A binder for this site on the phosphocarrier protein HPr has to cover exposed hydrophobic side chains while accommodating the serines, glutamine and positive charges around them. The binder here is a nanobody, numbered sequentially along its chain, as is the target. Every structure and binding change described is computed, not measured in the lab.

Target: MVAWSSTVLERNVTVINRLGLHARASSKLVQLLSSYRAQAFLAARGREVNAKSIMGVMLLAAAQGSTLTLRIDGEDELAAMDAAVALFERYFDEGG

Starting nanobody: EVQLVESGGGLVQAGGSLRLSCVASGIDISGDELAWYRQPPGNERDWVATIAKGMTFYADSVKGRFTVSRDNAKNTLYLQMNSLEPEDTATYYCWDQLYQIWGQGTLVTVSS

The predicted pose of the binder on its target:
Amino acid sequence: MVAWSSTVLERNVTVINRLGLHARASSKLVQLLSSYRAQAFLAARGREVNAKSIMGVMLLAAAQGSTLTLRIDGEDELAAMDAAVALFERYFDEGG
Amino acid sequence: EVQLVESGGGLVQAGGSLRLSCVASGIDISGDELAWYRQPPGNERDWVATIAKGMTFYADSVKGRFTVSRDNAKNTLYLQMNSLEPEDTATYYCWDQLYQIWGQGTLVTVSS
Repeated sequence: MVAWSSTVLERNVTVINRLGLHARASSKLVQLLSSYRAQAFLAARGREVNAKSIMGVMLLAAAQGSTLTLRIDGEDELAAMDAAVALFERYFDEGG
Repeated sequence: EVQLVESGGGLVQAGGSLRLSCVASGIDISGDELAWYRQPPGNERDWVATIAKGMTFYADSVKGRFTVSRDNAKNTLYLQMNSLEPEDTATYYCWDQLYQIWGQGTLVTVSS
């Protein structure tokens, strides 16, 4: 039996791009996270969605200024979290 | 063996139409979130369209020209591409979100 030793990484992220998590931004996040093995989820206002699902991410309807919780759990969770946080910080490659 | 196999690509003149198919084998894709991506020559893979739970989503560059659909009885995802432009030239891939698998791709070339 493998001992319980890992924790889910959690980070608060803020949507700073002007259009929020619309289709283009959502697809960038989903594509980025789908390149990692770790499971990933986004949560806001008591709802949690699969961050590897374009439908899920778009249904959060996160506008500019929204704060979300990003949860990542898996063997490459640190790299995945670093990449995802960087994407949020660079406005999803969109102007602010 | 689990796989997604795309077909229907080819050479078409600008303004033309193509219909792509993605047939799944070894898994049942009914109800899954399914997507089309494309990789233009020398560029990164870009999202094109997604179908999930009866909803459809499209990249801005293809809205109004492309339609994603599925036939669960045939275990098949479709992409109807109309009013094709040279910028649509790419290898098109299907993707299943649940199983996180890609097809091998089908090349679409749109000439002016």

In the starting model, the binder's CDR2 covers target I54, M55 and M58. Its framework meets target A23, S27 and Q31, while CDR1 and CDR3 reach target K52 and S53. This design is the first baseline.

E33Q+W95F is likely a setback. Binder E33, in CDR1, hydrogen-bonds to target S53 and the I54 backbone, while W95, in CDR3, grazes target V30, S34 and K52. The mutant yields no reliable complex, so neither the lost charge nor the smaller ring can be singled out.

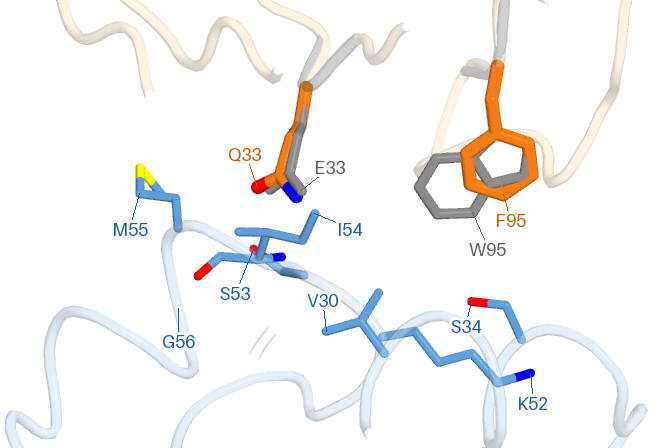
E33Q+W95F laid onto the earlier pose near target V30, S34, S53 and I54, with old side chains gray, new ones orange and target residues blue. Each close-up shows one of several predicted models, with close polar atoms joined by dashes; the text goes by what most predictions agree on, which may be fewer bonds.

With W95F alone, the binder is predicted to hold the target less firmly. Again the model cannot place it. Tryptophan's light contacts hardly explain this, though its larger ring may support the binder's own surface.

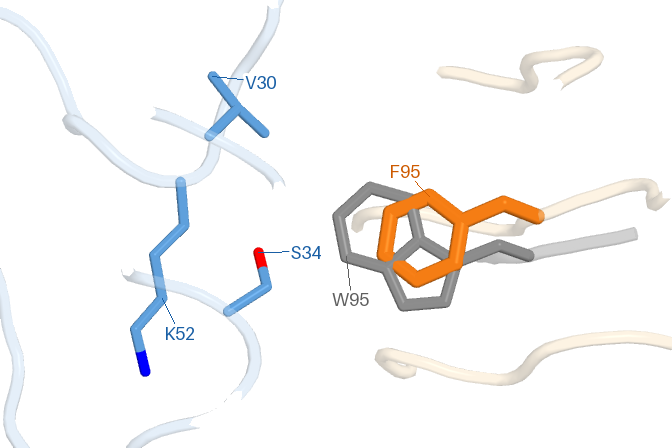
W95F beside target V30, S34 and K52.

I'd call F57Y a predicted winner for binding. This CDR2 ring lies against target M55 and M58 as phenylalanine, but only M55 as tyrosine. Binder R45 gains contact with target Q31 and W47 trades packing for a backbone hydrogen bond to target S27, while binder K53 and M55 lose touch with target M55. These mixed changes do not clearly explain the gain. F57Y joins the baseline.

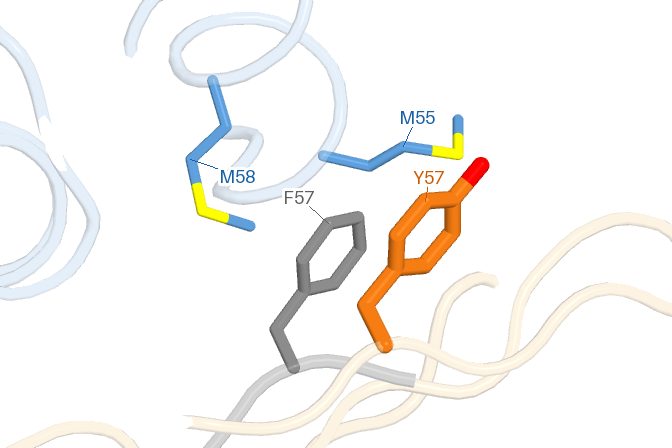
F57Y beside target M55 and M58.

One would expect E33D+T50W to bind more weakly than the baseline. In CDR2, tryptophan extends threonine's contact with target I54 to S27 and V30. However, the shorter aspartate gives up glutamate's hydrogen bonds, and the binder moves, separating its R45 from target Q31. The polar losses may outweigh the added packing here.

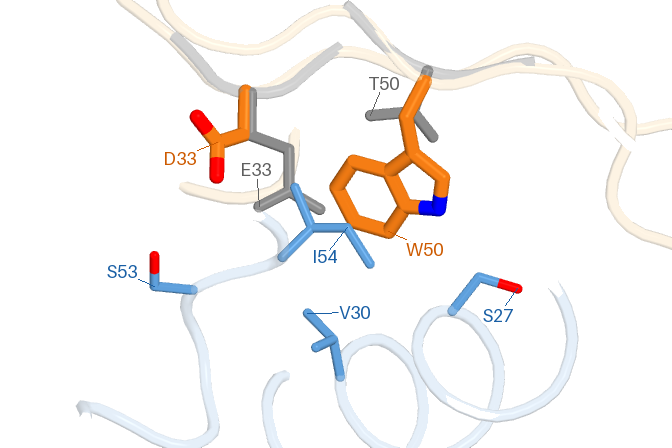
E33D+T50W with target S27, V30, S53 and I54, the old binder laid onto the new pose.

The predicted effect of Y57K+Q100K on binding is strongly detrimental. Binder Y57 rests on target M55, and Q100, in CDR3, on target K52. No credible complex remains. Plausibly one lysine removes hydrophobic cover while the other meets a like charge, but their effects are not separated.

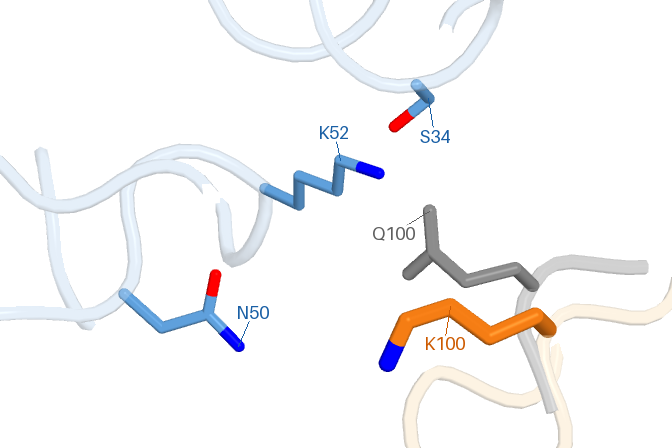
Q100K near target S34, N50 and K52.

T50W+Q100S sends predicted binding up against the baseline. Tryptophan again spans target S27, V30 and I54, and serine exchanges glutamine's contact with target K52 for a hydrogen bond to the target S34 backbone. The binder resettles, its R45 leaving target Q31 as W47 gains target R24 and Y57 gains target I54. The small serine may suit the pose that tryptophan brings. Both mutations are carried forward.

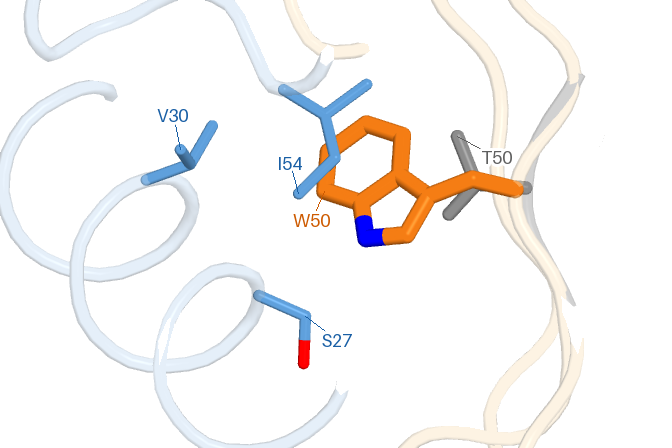
T50W with target S27, V30 and I54, the old binder laid onto the new pose.

A52D+A59K is likely a major setback. Of these CDR2 alanines, A52 touches target M55 and A59 just reaches target R24. The mutant has no dependable placement. Burying an acid against methionine or bringing lysine toward arginine could each be responsible.

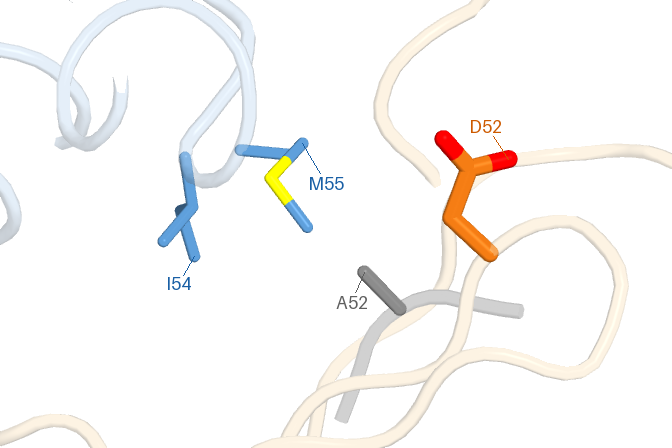
A52D near target I54 and M55.

With W50L, the modelled binder holds the target far less firmly. The contacts with target S27, V30 and I54 give way to an uncertain pose. Leucine is still hydrophobic, so the tryptophan's breadth, and perhaps its ring NH, seem to matter.

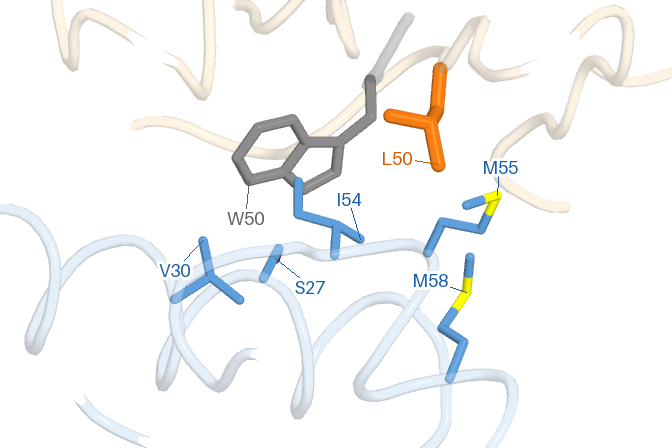
W50L among target S27, V30, I54, M55 and M58.

I'd call E33D+M55V a winner for predicted binding. Aspartate again surrenders the hydrogen bonds to target S53 and I54, and only skims them. In CDR2, valine sits against target M55, which the binder's methionine scarcely reached, and binder Y57 regains that same residue. Better cover of the methionine may help, but the pair does not show which mutation matters. Both enter the baseline, although E33D featured in an earlier loss.

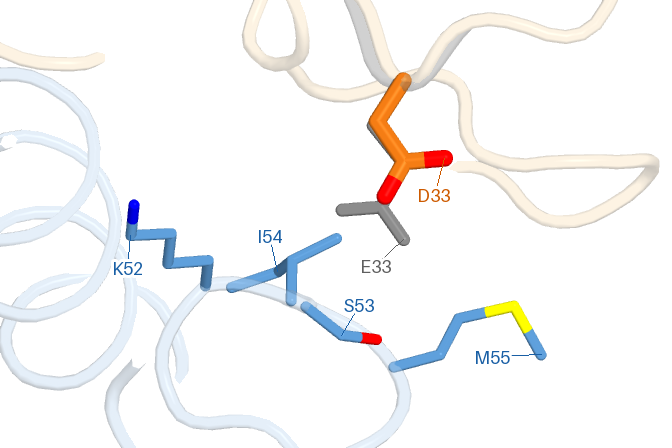
E33D near target K52, S53, I54 and M55.

One would expect V55L+Y57K to bind much more weakly than the baseline. Leucine keeps valine's contact with target M55. Tyrosine now covers target I54, M55 and M58, whereas lysine retains only M58, and binder K53 also loses target M55. The stripped hydrophobic cover makes Y57K the likelier cause.

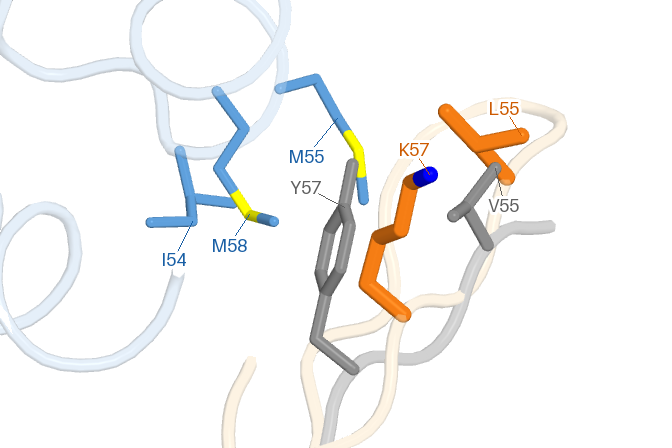
V55L+Y57K beside target I54, M55 and M58.

The computed effect of D33I+W50V is severely detrimental. Binder D33 has little contact to lose, but W50 hydrogen-bonds to target S27 as well as spanning V30 and I54. The model finds no convincing arrangement. Given the leucine result, valine's short reach is a sufficient suspect, leaving isoleucine's effect unknown.

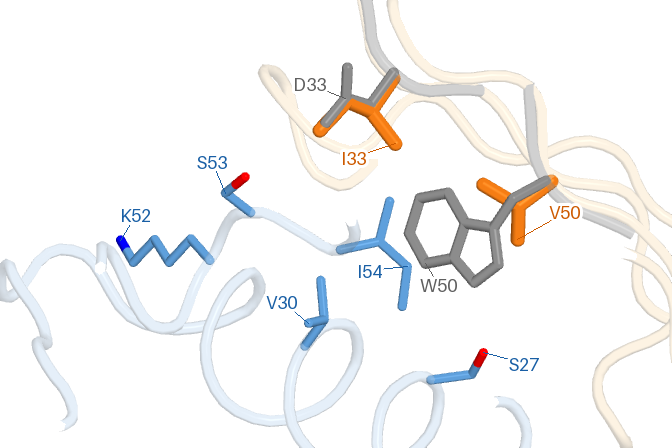
D33I+W50V laid onto the earlier pose near target S27, V30, S53 and I54.

Y57L+S100R sends predicted binding sharply down. The mutations replace the ring over target I54, M55 and M58 and the serine bonded to the target S34 backbone, and the complex becomes uncertain. Leucine may cover too little, or arginine may be too bulky and positive near target K52.

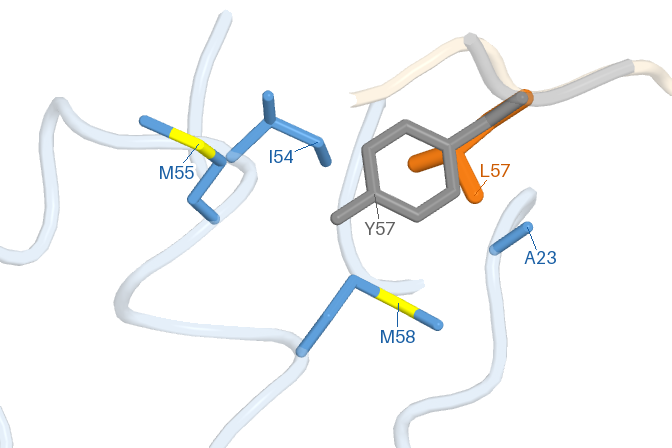
Y57L near target A23, I54, M55 and M58.

W95S+S100N is likely a large setback. In the baseline, binder W95 lies against target Q31 and S34, with S100 bonded to the S34 backbone. No trustworthy pose emerges. Since even phenylalanine served poorly at 95, losing the ring could suffice, so asparagine cannot be judged separately.

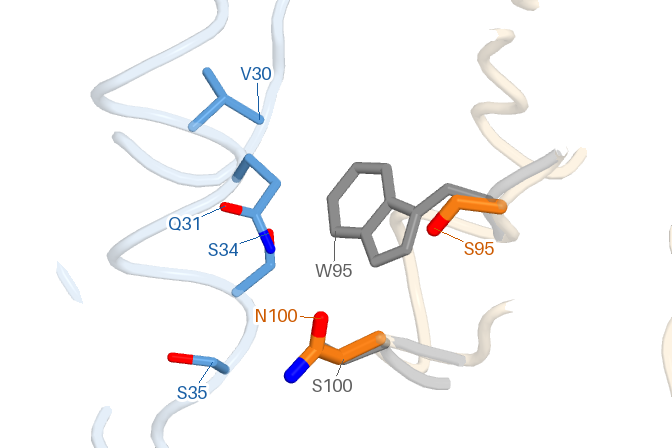
W95S+S100N laid onto the earlier pose near target V30, Q31, S34 and S35.

With V55M, the binder is predicted to hold the target about as firmly. The restored methionine contacts target M55 as valine does, although binder A52 and Y57 lose that contact. This suggests the earlier paired gain owed more to E33D than to valine. The baseline keeps V55.

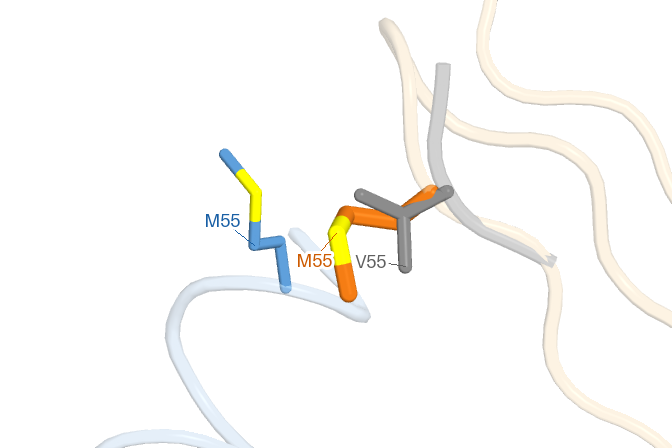
V55M beside target M55.

I'd call V55I neutral for predicted binding. Isoleucine meets target M55 just as valine does, and its extra carbon finds no new partner. The position seems to accept several hydrophobic shapes, and valine stays.

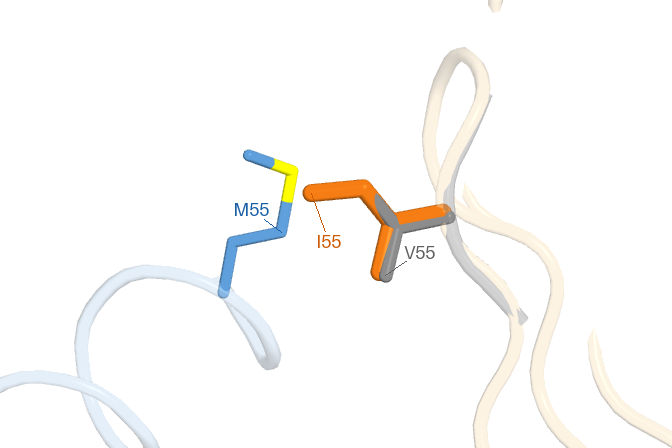
V55I beside target M55.

One would expect W50T to bind far more weakly than the baseline. Removing the ring that engages target S27, V30 and I54 leaves no well-defined complex. Threonine served in the starting design, so the binder has apparently come to depend on tryptophan as its other residues and its pose have changed.

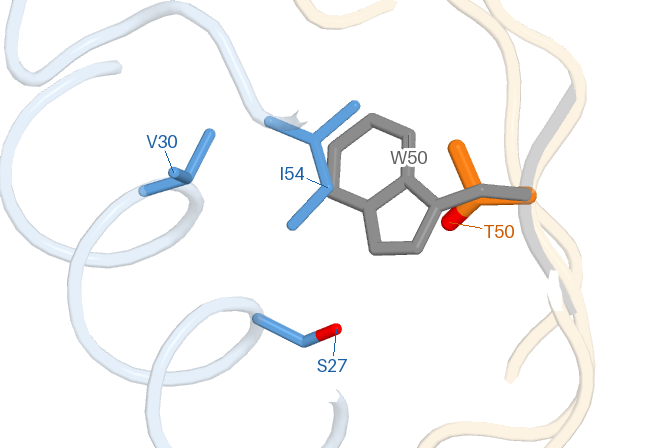
W50T laid onto the earlier pose near target S27, V30 and I54.

The predicted effect of D33Q on binding is neutral. Where aspartate makes only glancing contact, glutamine touches target S53 and hydrogen-bonds to the target K52 and I54 backbone, while binder K53 loses target M55. Extra hydrogen bonds need not pay, perhaps because they replace bonds to water. D33 stays.

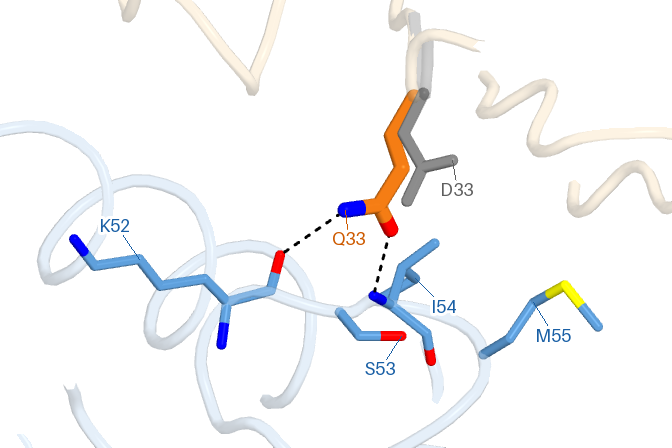
D33Q near target K52, S53, I54 and M55.

The best design overall is E33D+T50W+M55V+F57Y+Q100S. It is predicted to bind far better than the start, with moderate confidence in the modelled interface.

Final nanobody: EVQLVESGGGLVQAGGSLRLSCVASGIDISGDDLAWYRQPPGNERDWVAWIAKGVTYYADSVKGRFTVSRDNAKNTLYLQMNSLEPEDTATYYCWDQLYSIWGQGTLVTVSS

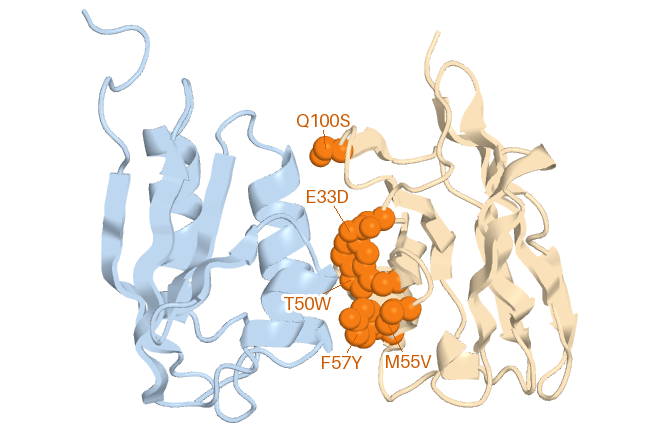
The final complex, with the target pale blue, the binder pale orange and side chains that differ from the start as orange spheres.

The predictions favor broad aromatic cover of this target. Binder W50 has the clearest support, spanning target V30 and I54 while hydrogen-bonding to S27. Tyrosine is favored at binder 57, over target I54, M55 and M58, and tryptophan at 95, against target Q31 and S34. Around these, the models suit a small residue at binder 52 and a small hydrogen-bonding serine at 100, though both were changed only in pairs. Binder 55 accepts valine, isoleucine or methionine, and 33 accepts aspartate or glutamine. Binder Y37, W47, Q97, W102 and the salt bridge from D46 to target R24 also contribute contacts, but are untested.

The predictions argue against shrinking the tryptophans at binder 50 and 95. Less directly, since the evidence comes from paired mutations, they disfavor replacing the ring at 57, placing charge at 52 or 57 against the target's hydrophobic patch, and adding positive side chains near target R24 or K52.